Q: What is the target, and where does the antibody sit on it?

A: It is the DM10 domain of zebrafish EF-hand domain-containing family member C2. The site spans strands and loops, mixing charged and hydrophobic side chains. All structures and binding changes here are computed predictions rather than experimental observations.

Q: The target sequence is: DKQVLCFDAYFNEAVPQRREEKYRVRKCKIYFYLEDDTIQVVEPEFKNSGIPQGTLIRRHRIPLPAPKDDCFYNVHHFNINQEVLFYSRNFMITDCDPFTRNFLVKMG

The starting Fv, numbered sequentially along each chain, is: VH: QVQLQESGPGLVKPSETLSLTCTVSGFSVKSYDWHWVRQAPGKGLEWLGVIYTNGDTEYNTPFTSRLTISVDTSKNQFSLKLSSVTAADTAVYYCARELALYLDHWGQGTLVTVSS VL: EIVLTQSPDFQSVTPKEKVTITCRASQSVWPFLHWYQQKPDQSPKLLIKHASELVSGIPSRFSGSGSGTDFTLTINSLEAEDAATYYCQQGQEELLTFGQGTKLEIK

This is the structural model for those sequences.
């Protein structure tokens, strides 16, 4: 009941260079807490930069996008190669840890 | 429809404990995170704390030693206790429901006056 | 603690004019910046969630914008019933904070 699924993900962010709009890929981890269906998104620490890991979305239940925003994300919305939309950011799930992989296989 | 109603004594003596209850209708108290916010007369909104669905709490820094927020699932209520009150604790107290990091439903508020 | 500073503290406004209220955060809070309206002797009412999302039932003359640390509530064509105090609130951190409020009065 304290099990946590861990996914690797990314989202694209527009770079503030107005003349020629570009984007960058921001890598993050998505934690899904099986206990209560809460979700936390963190941006990992950049190696050799001294920039610490930051919380991008603090732990809470996240609504599904409109028009289903009276419901929340549950575990069945998360798998490798799926996208999730949290508030206006589209996250592409690319990988997961071994515990999560085993959990997803058992789920079918 | 969700409805929230604060109840409790309107007058509390200094050094005593202020005790308020929020009665929730339309949803289970177990299903959401619940907040207390207060507003001293003529002043702005001051966040007091939250109780999460798992029973954990978070309190605003000035209140960590005096504030307790709790849930009674059998009555579909959550409560606030603020100990050792002074006149500075005179305020309208609101209970509120959190949805997606904002407070979408508020009670009507109850004035609590701390006076001898 | 994330400090939210609203501007102005008070504004006397003419009906039908456009009103702009700003909220500046001491650190990045987007999209978890929300706006509330509080009329005298009433509870706060949520107007705008997540910086720019209009809450169902709120008149379309209200809008929100901003990112990072700088946010704006706009009332396009003010009505007399919009006389109230407006608060921003951040949810980026577990310690929620409100701005100090902006009071609007009708001339």
């Amino acid at each position: 009941d304290k099990q946590v699924l861990c996914f690797d993900a990314y989202f694209n962010e527009a770079v503030p260079q107005r003349r020629e709009e570009k984007y960058r890929v921001r890598k993050c981890k998505i934690y899904f807490y099986l206990e209560d269906d809460t979700i936390q998104v963190v941006e990992p620490e950049f190696k050799n930069s001294g920039i610490p890991q930051g919380t991008l979305i603090r732990r809470h239940r996240i609504p599904l996008p409109a028009p289903k925003d009276d419901c929340f994300y549950n575990v069945h919305h998360f798998n490798i190669n799926q996208e999730v939309l949290f508030y206006s950011r589209n996250f592409m799930i690319t990988d997961c840890d071994p515990f999560t992989r085993n959990f997803l296989v058992k789920m079918g | 429809q969700v409805q929230l109603q604060e109840s409790g004594p309107g007058l509390v003596k200094p050094s005593e404990t202020l005790s308020l209850t929020c009665t929730v209708s339309g949803f289970s108290v177990k299903s959401y995170d619940w907040h207390w916010v207060r507003q001293a007369p003529g002043k702005g909104l001051e966040w007091l704390g939250v109780i999460y669905t798992n029973g954990d709490t978070e309190y605003n820094t000035p209140f960590t030693s005096r504030l307790t927020i709790s849930v009674d699932t059998s009555k579909n209520q959550f409560s606030l206790k603020l100990s050792s009150v002074t006149a500075a604790d005179t305020a309208v107290y609101y209970c509120a429901r959190e949805l997606a990091l904002y407070l979408d439903h508020w009670g009507q508020g109850t004035l609590v006056t701390v006076s001898s | 603690e994330i400090v939210l500073t609203q501007s102005p503290d008070f504004q006397s406004v003419t009906p039908k004019e456009k009103v702009t209220i700003t909220c500046r955060a001491s650190q990045s809070v987007w999209p978890f910046l929300h706006w509330y309206q509080q009329k005298p002797d009433q509870s706060p009412k949520l107007l705008i969630k997540h910086a720019s999302e209009l809450v169902s039932g709120i008149p379309s003359r209200f809008s929100g914008s901003g990112s990072g640390t700088d946010f704006t509530l706009t009332i396009n064509s003010l009505e007399a019933e919009d006389a109230a105090t407006y608060y921003c609130q951040q949810g980026q951190e577990e310690l929620l904070t409100f701005g100090q409020g902006t009071k609007l009065e009708i001339k």

What comes of replacing light histidine 50 with methionine and light glutamate 94 with glutamine?

A: Predicted binding is far weaker. Light His50 originally lies against target Tyr87, and light Glu94 against target Arg58. The variant cannot be placed reliably, so its contacts offer no explanation.

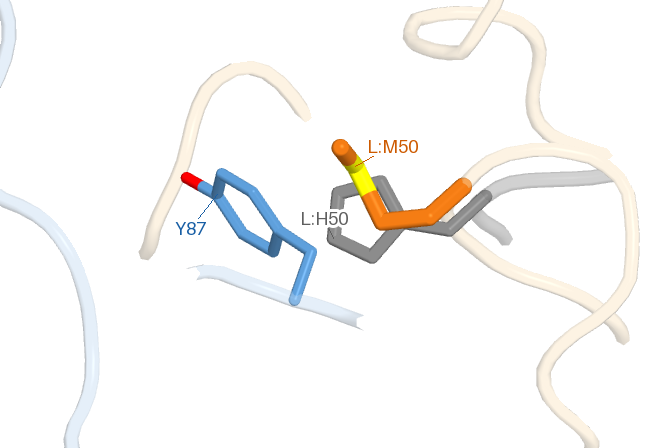
Light histidine 50 to methionine near target Tyr87, with the old side chain gray, the new one orange and target residues blue. These views use one predicted model apiece and draw its polar contacts as dashes; some don't hold up in repeat predictions, and the text doesn't count them.

Q: And light glutamine 92 to tyrosine?

A: That is a poorer predicted binder. The glutamine only brushes target Thr55, Leu56 and Arg58, whereas tyrosine hydrogen-bonds to the Thr55 backbone. However, backbone hydrogen bonds from heavy Ser31 to target Arg61 and light Glu93 to target Arg58 disappear, and heavy Ala100 leaves target Tyr87. These losses may outweigh the gain.

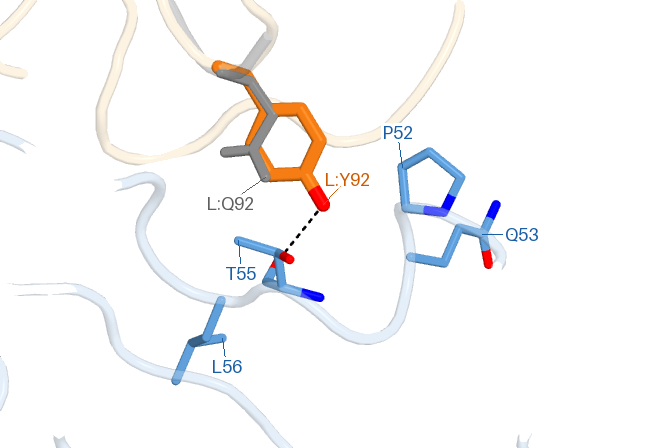
Light glutamine 92 to tyrosine, with target Pro52, Gln53, Thr55 and Leu56.

Q: What about heavy alanine 100 to phenylalanine, light tryptophan 30 to glutamate and light proline 31 to lysine?

A: The combination is predicted to be very damaging. In the parent sequence, heavy Ala100 nestles against target Pro63 and Tyr87, light Trp30 meets target Arg89, and light Pro31 grazes target Tyr87. No dependable arrangement emerges afterward, and no single replacement can be blamed.

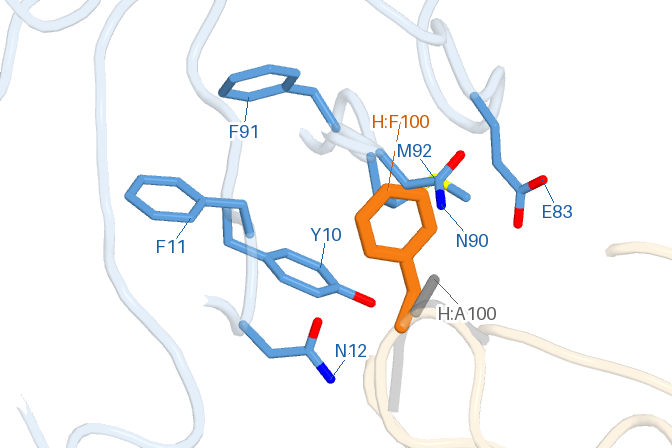
Heavy alanine 100 to phenylalanine, with the old binder overlaid on the new pose near target Tyr10, Phe11 and Phe91.

Q: Heavy tyrosine 32 to phenylalanine, with heavy alanine 100 to proline?

A: Predicted binding is much weaker, and the pose is uncertain. Heavy Tyr32 only skims target Arg61 beforehand. Proline might distort CDR-H3 where the alanine meets the target, though its effect is not isolated.

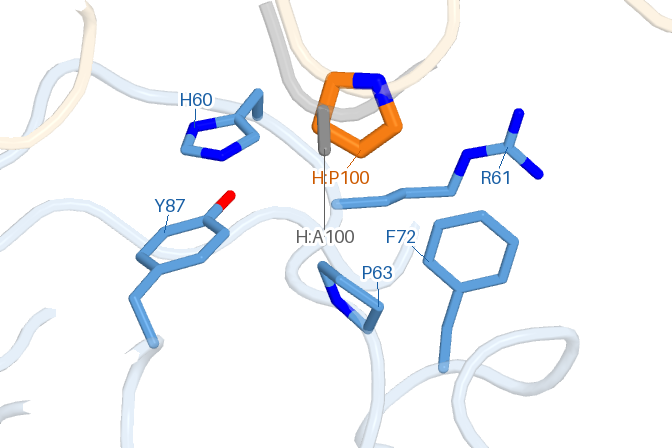
Heavy alanine 100 to proline, with target Pro63, Phe72 and Tyr87.

Q: Light histidine 50 to tryptophan, plus light glutamate 53 to tryptophan?

A: This pair is predicted to be very harmful. Light His50 touches target Tyr87, while light Glu53 has no stable partner. Two large rings may crowd CDR-L2, but there is no trustworthy pose to confirm that.

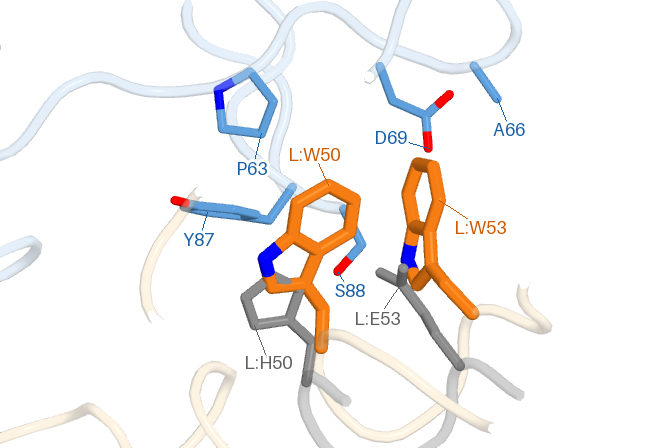
Light histidine 50 and glutamate 53 to tryptophan, near target Asp69, Tyr87 and Ser88.

Q: How about heavy glutamate 98 to tyrosine, heavy alanine 100 to methionine and light tryptophan 30 to tyrosine?

A: They give a far poorer predicted binder. Heavy Glu98 has no consistent target contact, but the other two positions normally meet target Pro63, Tyr87 and Arg89. The new contacts cannot be assigned reliably.

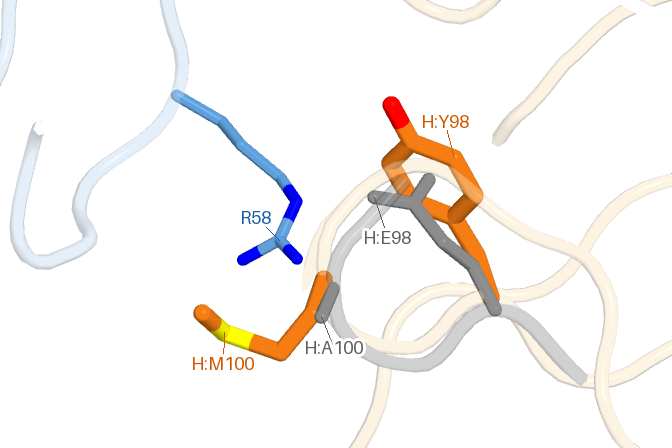
Heavy alanine 100 to methionine and glutamate 98 to tyrosine, with the old binder overlaid on the new pose near target Arg58.

Q: What does heavy alanine 100 to valine do alone?

A: It is predicted to be highly damaging, leaving no convincing pose. The space beside target Pro63 and Tyr87 probably fits a methyl group but not a branched side chain. That agrees with the earlier variants enlarging this residue.

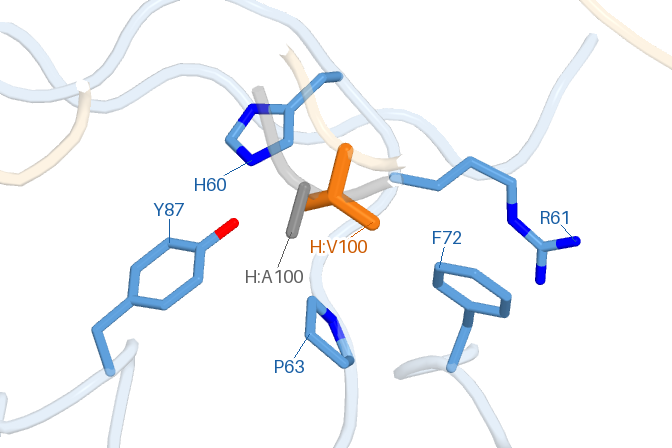
Heavy alanine 100 to valine, with target Pro63, Phe72 and Tyr87.

Q: And heavy threonine 53 to arginine?

A: Predicted binding is stronger, and this becomes the parent sequence. Threonine hardly reaches target Asp36, while the longer arginine hydrogen-bonds to its backbone and lies against target Arg61. Light Phe32 also gains contact with target His60. These gains apparently outweigh bringing two positive charges together.

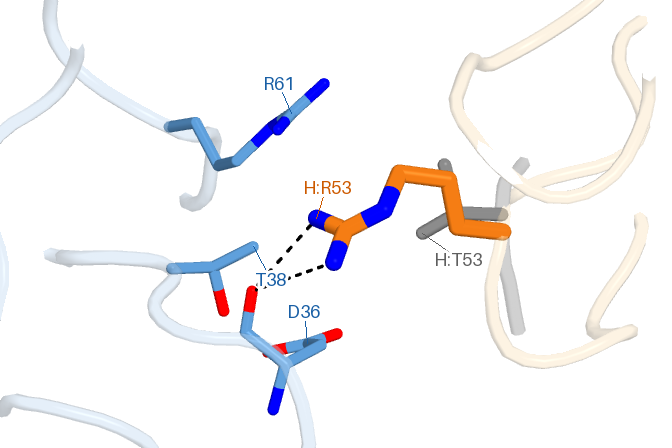
Heavy threonine 53 to arginine, with target Asp36, Thr38 and Arg61.

Q: Heavy tyrosine 32 to phenylalanine, now with light proline 31 to isoleucine?

A: This is a far better predicted binder, and both replacements carry forward. Their own partners stay the same: heavy Phe32 skims target Arg61, and light Ile31 rests against target Tyr87, as proline does in the parent sequence. Elsewhere, heavy Asn54 gains a hydrogen bond to target Glu35, light Trp30 trades target Ser88 for Ile57 and Tyr87, and light Phe32 loses target His60. Removing proline may let CDR-L1 settle better, but neither replacement earns the credit alone.

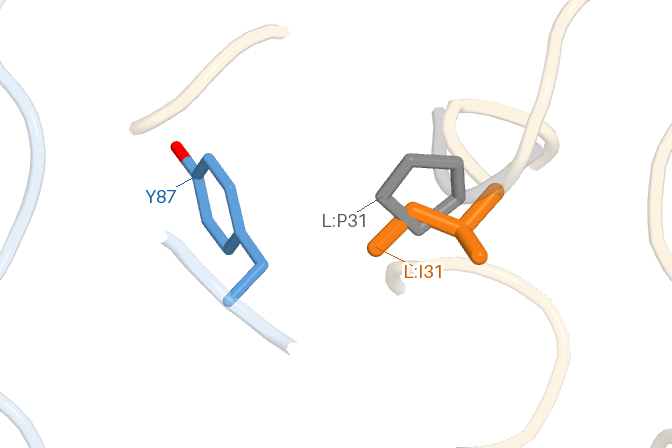
Light proline 31 to isoleucine beside target Tyr87.

Q: What of heavy leucine 99 to phenylalanine, light histidine 50 to asparagine and light glutamine 92 to tyrosine?

A: Together they are predicted to be slightly helpful, and all join the parent sequence. Where leucine meets only target Phe72, the broader ring also reaches Pro63 and Asp70. Light Asn50 keeps the contact with target Tyr87, and light Tyr92 keeps a hydrogen bond to the target Thr55 backbone that glutamine makes by now. Light Lys49, in the framework, gains a salt bridge with target Asp69.

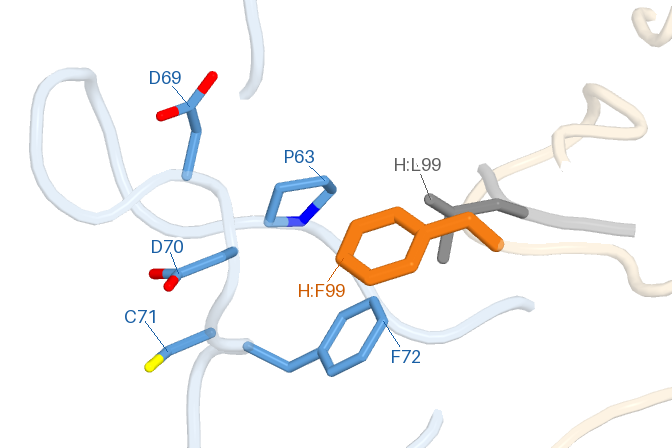
Heavy leucine 99 to phenylalanine, with target Pro63, Asp70 and Phe72.

Q: Heavy asparagine 54 to aspartate, light asparagine 50 to histidine and light glutamate 94 to aspartate?

A: Predicted binding is weaker. Heavy Asp54 gives up the hydrogen bond to target Glu35 and puts negative charge near both Glu35 and Asp36. That repulsion plausibly outweighs the salt bridge light Asp94 adds to the existing contact with target Arg58. Either residue at light position 50 touches target Tyr87.

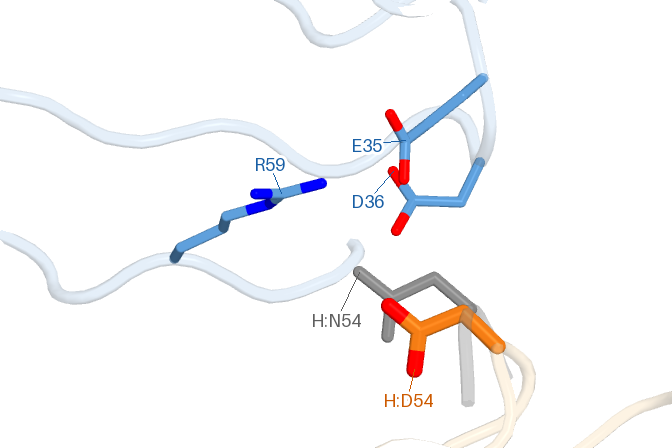
Heavy asparagine 54 to aspartate, with target Glu35, Asp36 and Arg59.

Q: What about returning heavy phenylalanine 99 to leucine and light tyrosine 92 to glutamine?

A: That is predicted to be harmful. Leucine retains only target Phe72, and glutamine loses the bond to target Thr55. Light Lys49 also parts from target Asp69, and light Asn50 from target Tyr87. The aromatic pair seems useful in this setting, although the tyrosine alone weakens predicted binding in the starting sequence.

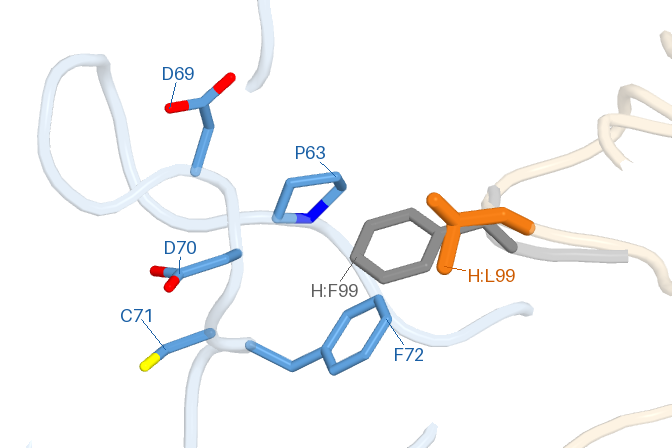
Heavy phenylalanine 99 to leucine, with target Pro63, Asp70 and Phe72.

Q: Light lysine 49 to leucine, with light glycine 91 to lysine?

A: The result is a much poorer predicted binder. Leucine cannot keep the salt bridge to target Asp69. Light Lys91 preserves the backbone hydrogen bond to target Arg58 but brings positive charge beside it, and light Glu94 loses that arginine. New contacts, including a salt bridge from heavy Glu58 to target Arg58, apparently do not compensate.

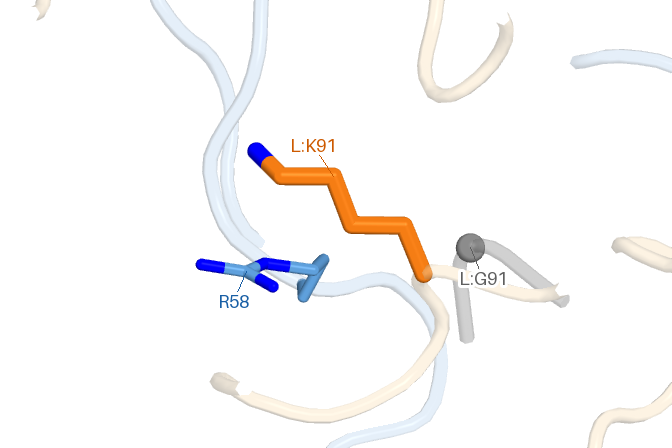
Light glycine 91 to lysine beside target Arg58.

Q: And heavy arginine 53 to lysine, with light tryptophan 30 to phenylalanine?

A: Predicted binding is weaker. Lysine remains beside the like charge of target Arg61 but lacks arginine's bond to target Asp36. The smaller ring keeps target Arg89 while losing Ile57 and Tyr87, and light Glu93 loses its backbone bond to target Arg58. Preserving charge and aromatic character seems insufficient.

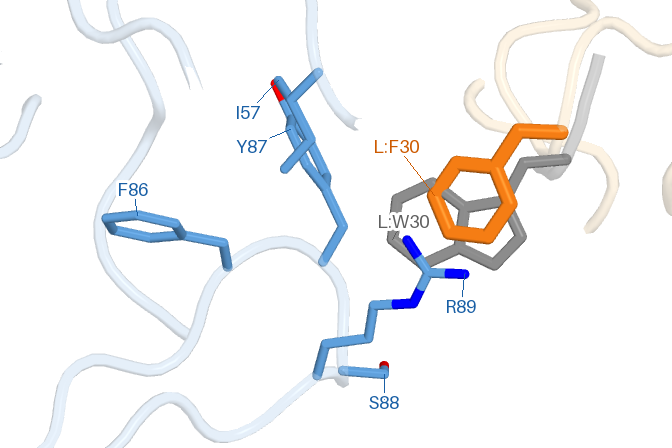
Light tryptophan 30 to phenylalanine, with target Ile57, Tyr87 and Arg89.

Q: Heavy phenylalanine 99 to asparagine, heavy alanine 100 to serine and light glycine 91 to glutamate?

A: These are predicted to be severely damaging. Beforehand, the heavy pair covers target Pro63, Asp70 and Phe72, and the light Gly91 backbone bonds to target Arg58. Polar side chains may suit the proline and phenylalanine patch poorly, but the pose is too uncertain to tell.

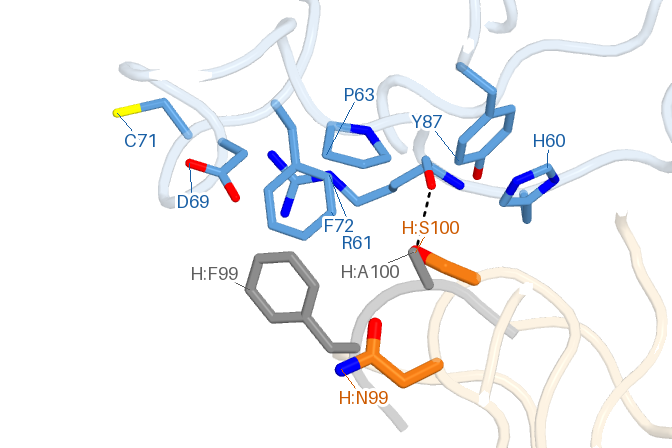
Heavy alanine 100 to serine and phenylalanine 99 to asparagine, with target Pro63, Phe72 and Tyr87.

Q: Which variant ranks highest overall?

A: The one carrying heavy Phe32, Arg53 and Phe99 with light Ile31, Asn50 and Tyr92. Its predicted binding is far stronger than the starting sequence's, and its interface is confidently modelled.

Its sequence is: VH: QVQLQESGPGLVKPSETLSLTCTVSGFSVKSFDWHWVRQAPGKGLEWLGVIYRNGDTEYNTPFTSRLTISVDTSKNQFSLKLSSVTAADTAVYYCAREFALYLDHWGQGTLVTVSS VL: EIVLTQSPDFQSVTPKEKVTITCRASQSVWIFLHWYQQKPDQSPKLLIKNASELVSGIPSRFSGSGSGTDFTLTINSLEAEDAATYYCQQGYEELLTFGQGTKLEIK

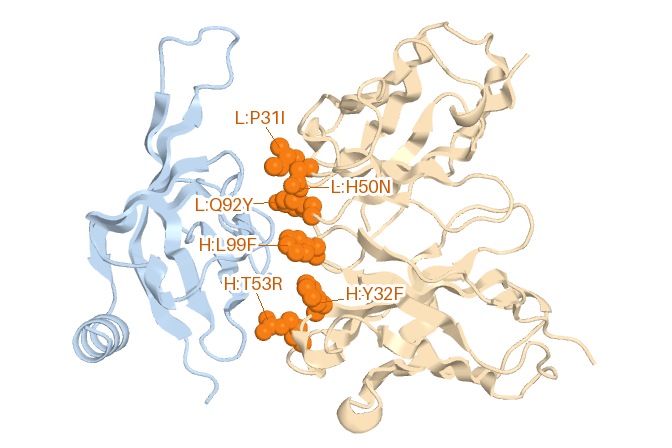
The final complex, with the target pale blue, the binder pale orange and side chains differing from the start as orange spheres.

Q: What does this target want from a binder?

A: On the heavy chain, the predictions favor aromatic Phe99 and small Ala100 against target Pro63, with long, hydrogen-bonding Arg53 and neutral Asn54 facing target Asp36 and Glu35. On the light chain, they favor hydrophobic Trp30, Ile31 and Phe32 around target Tyr87, and positive Lys49 opposite target Asp69. Backbone bonds from light Gly91 and Glu93 hold target Arg58, while heavy Ser31 holds target Arg61.

They argue most directly against enlarging heavy Ala100. Judging from combined replacements, they also disfavor shrinking light Trp30, an acid at heavy position 54 and a charged side chain at light position 91.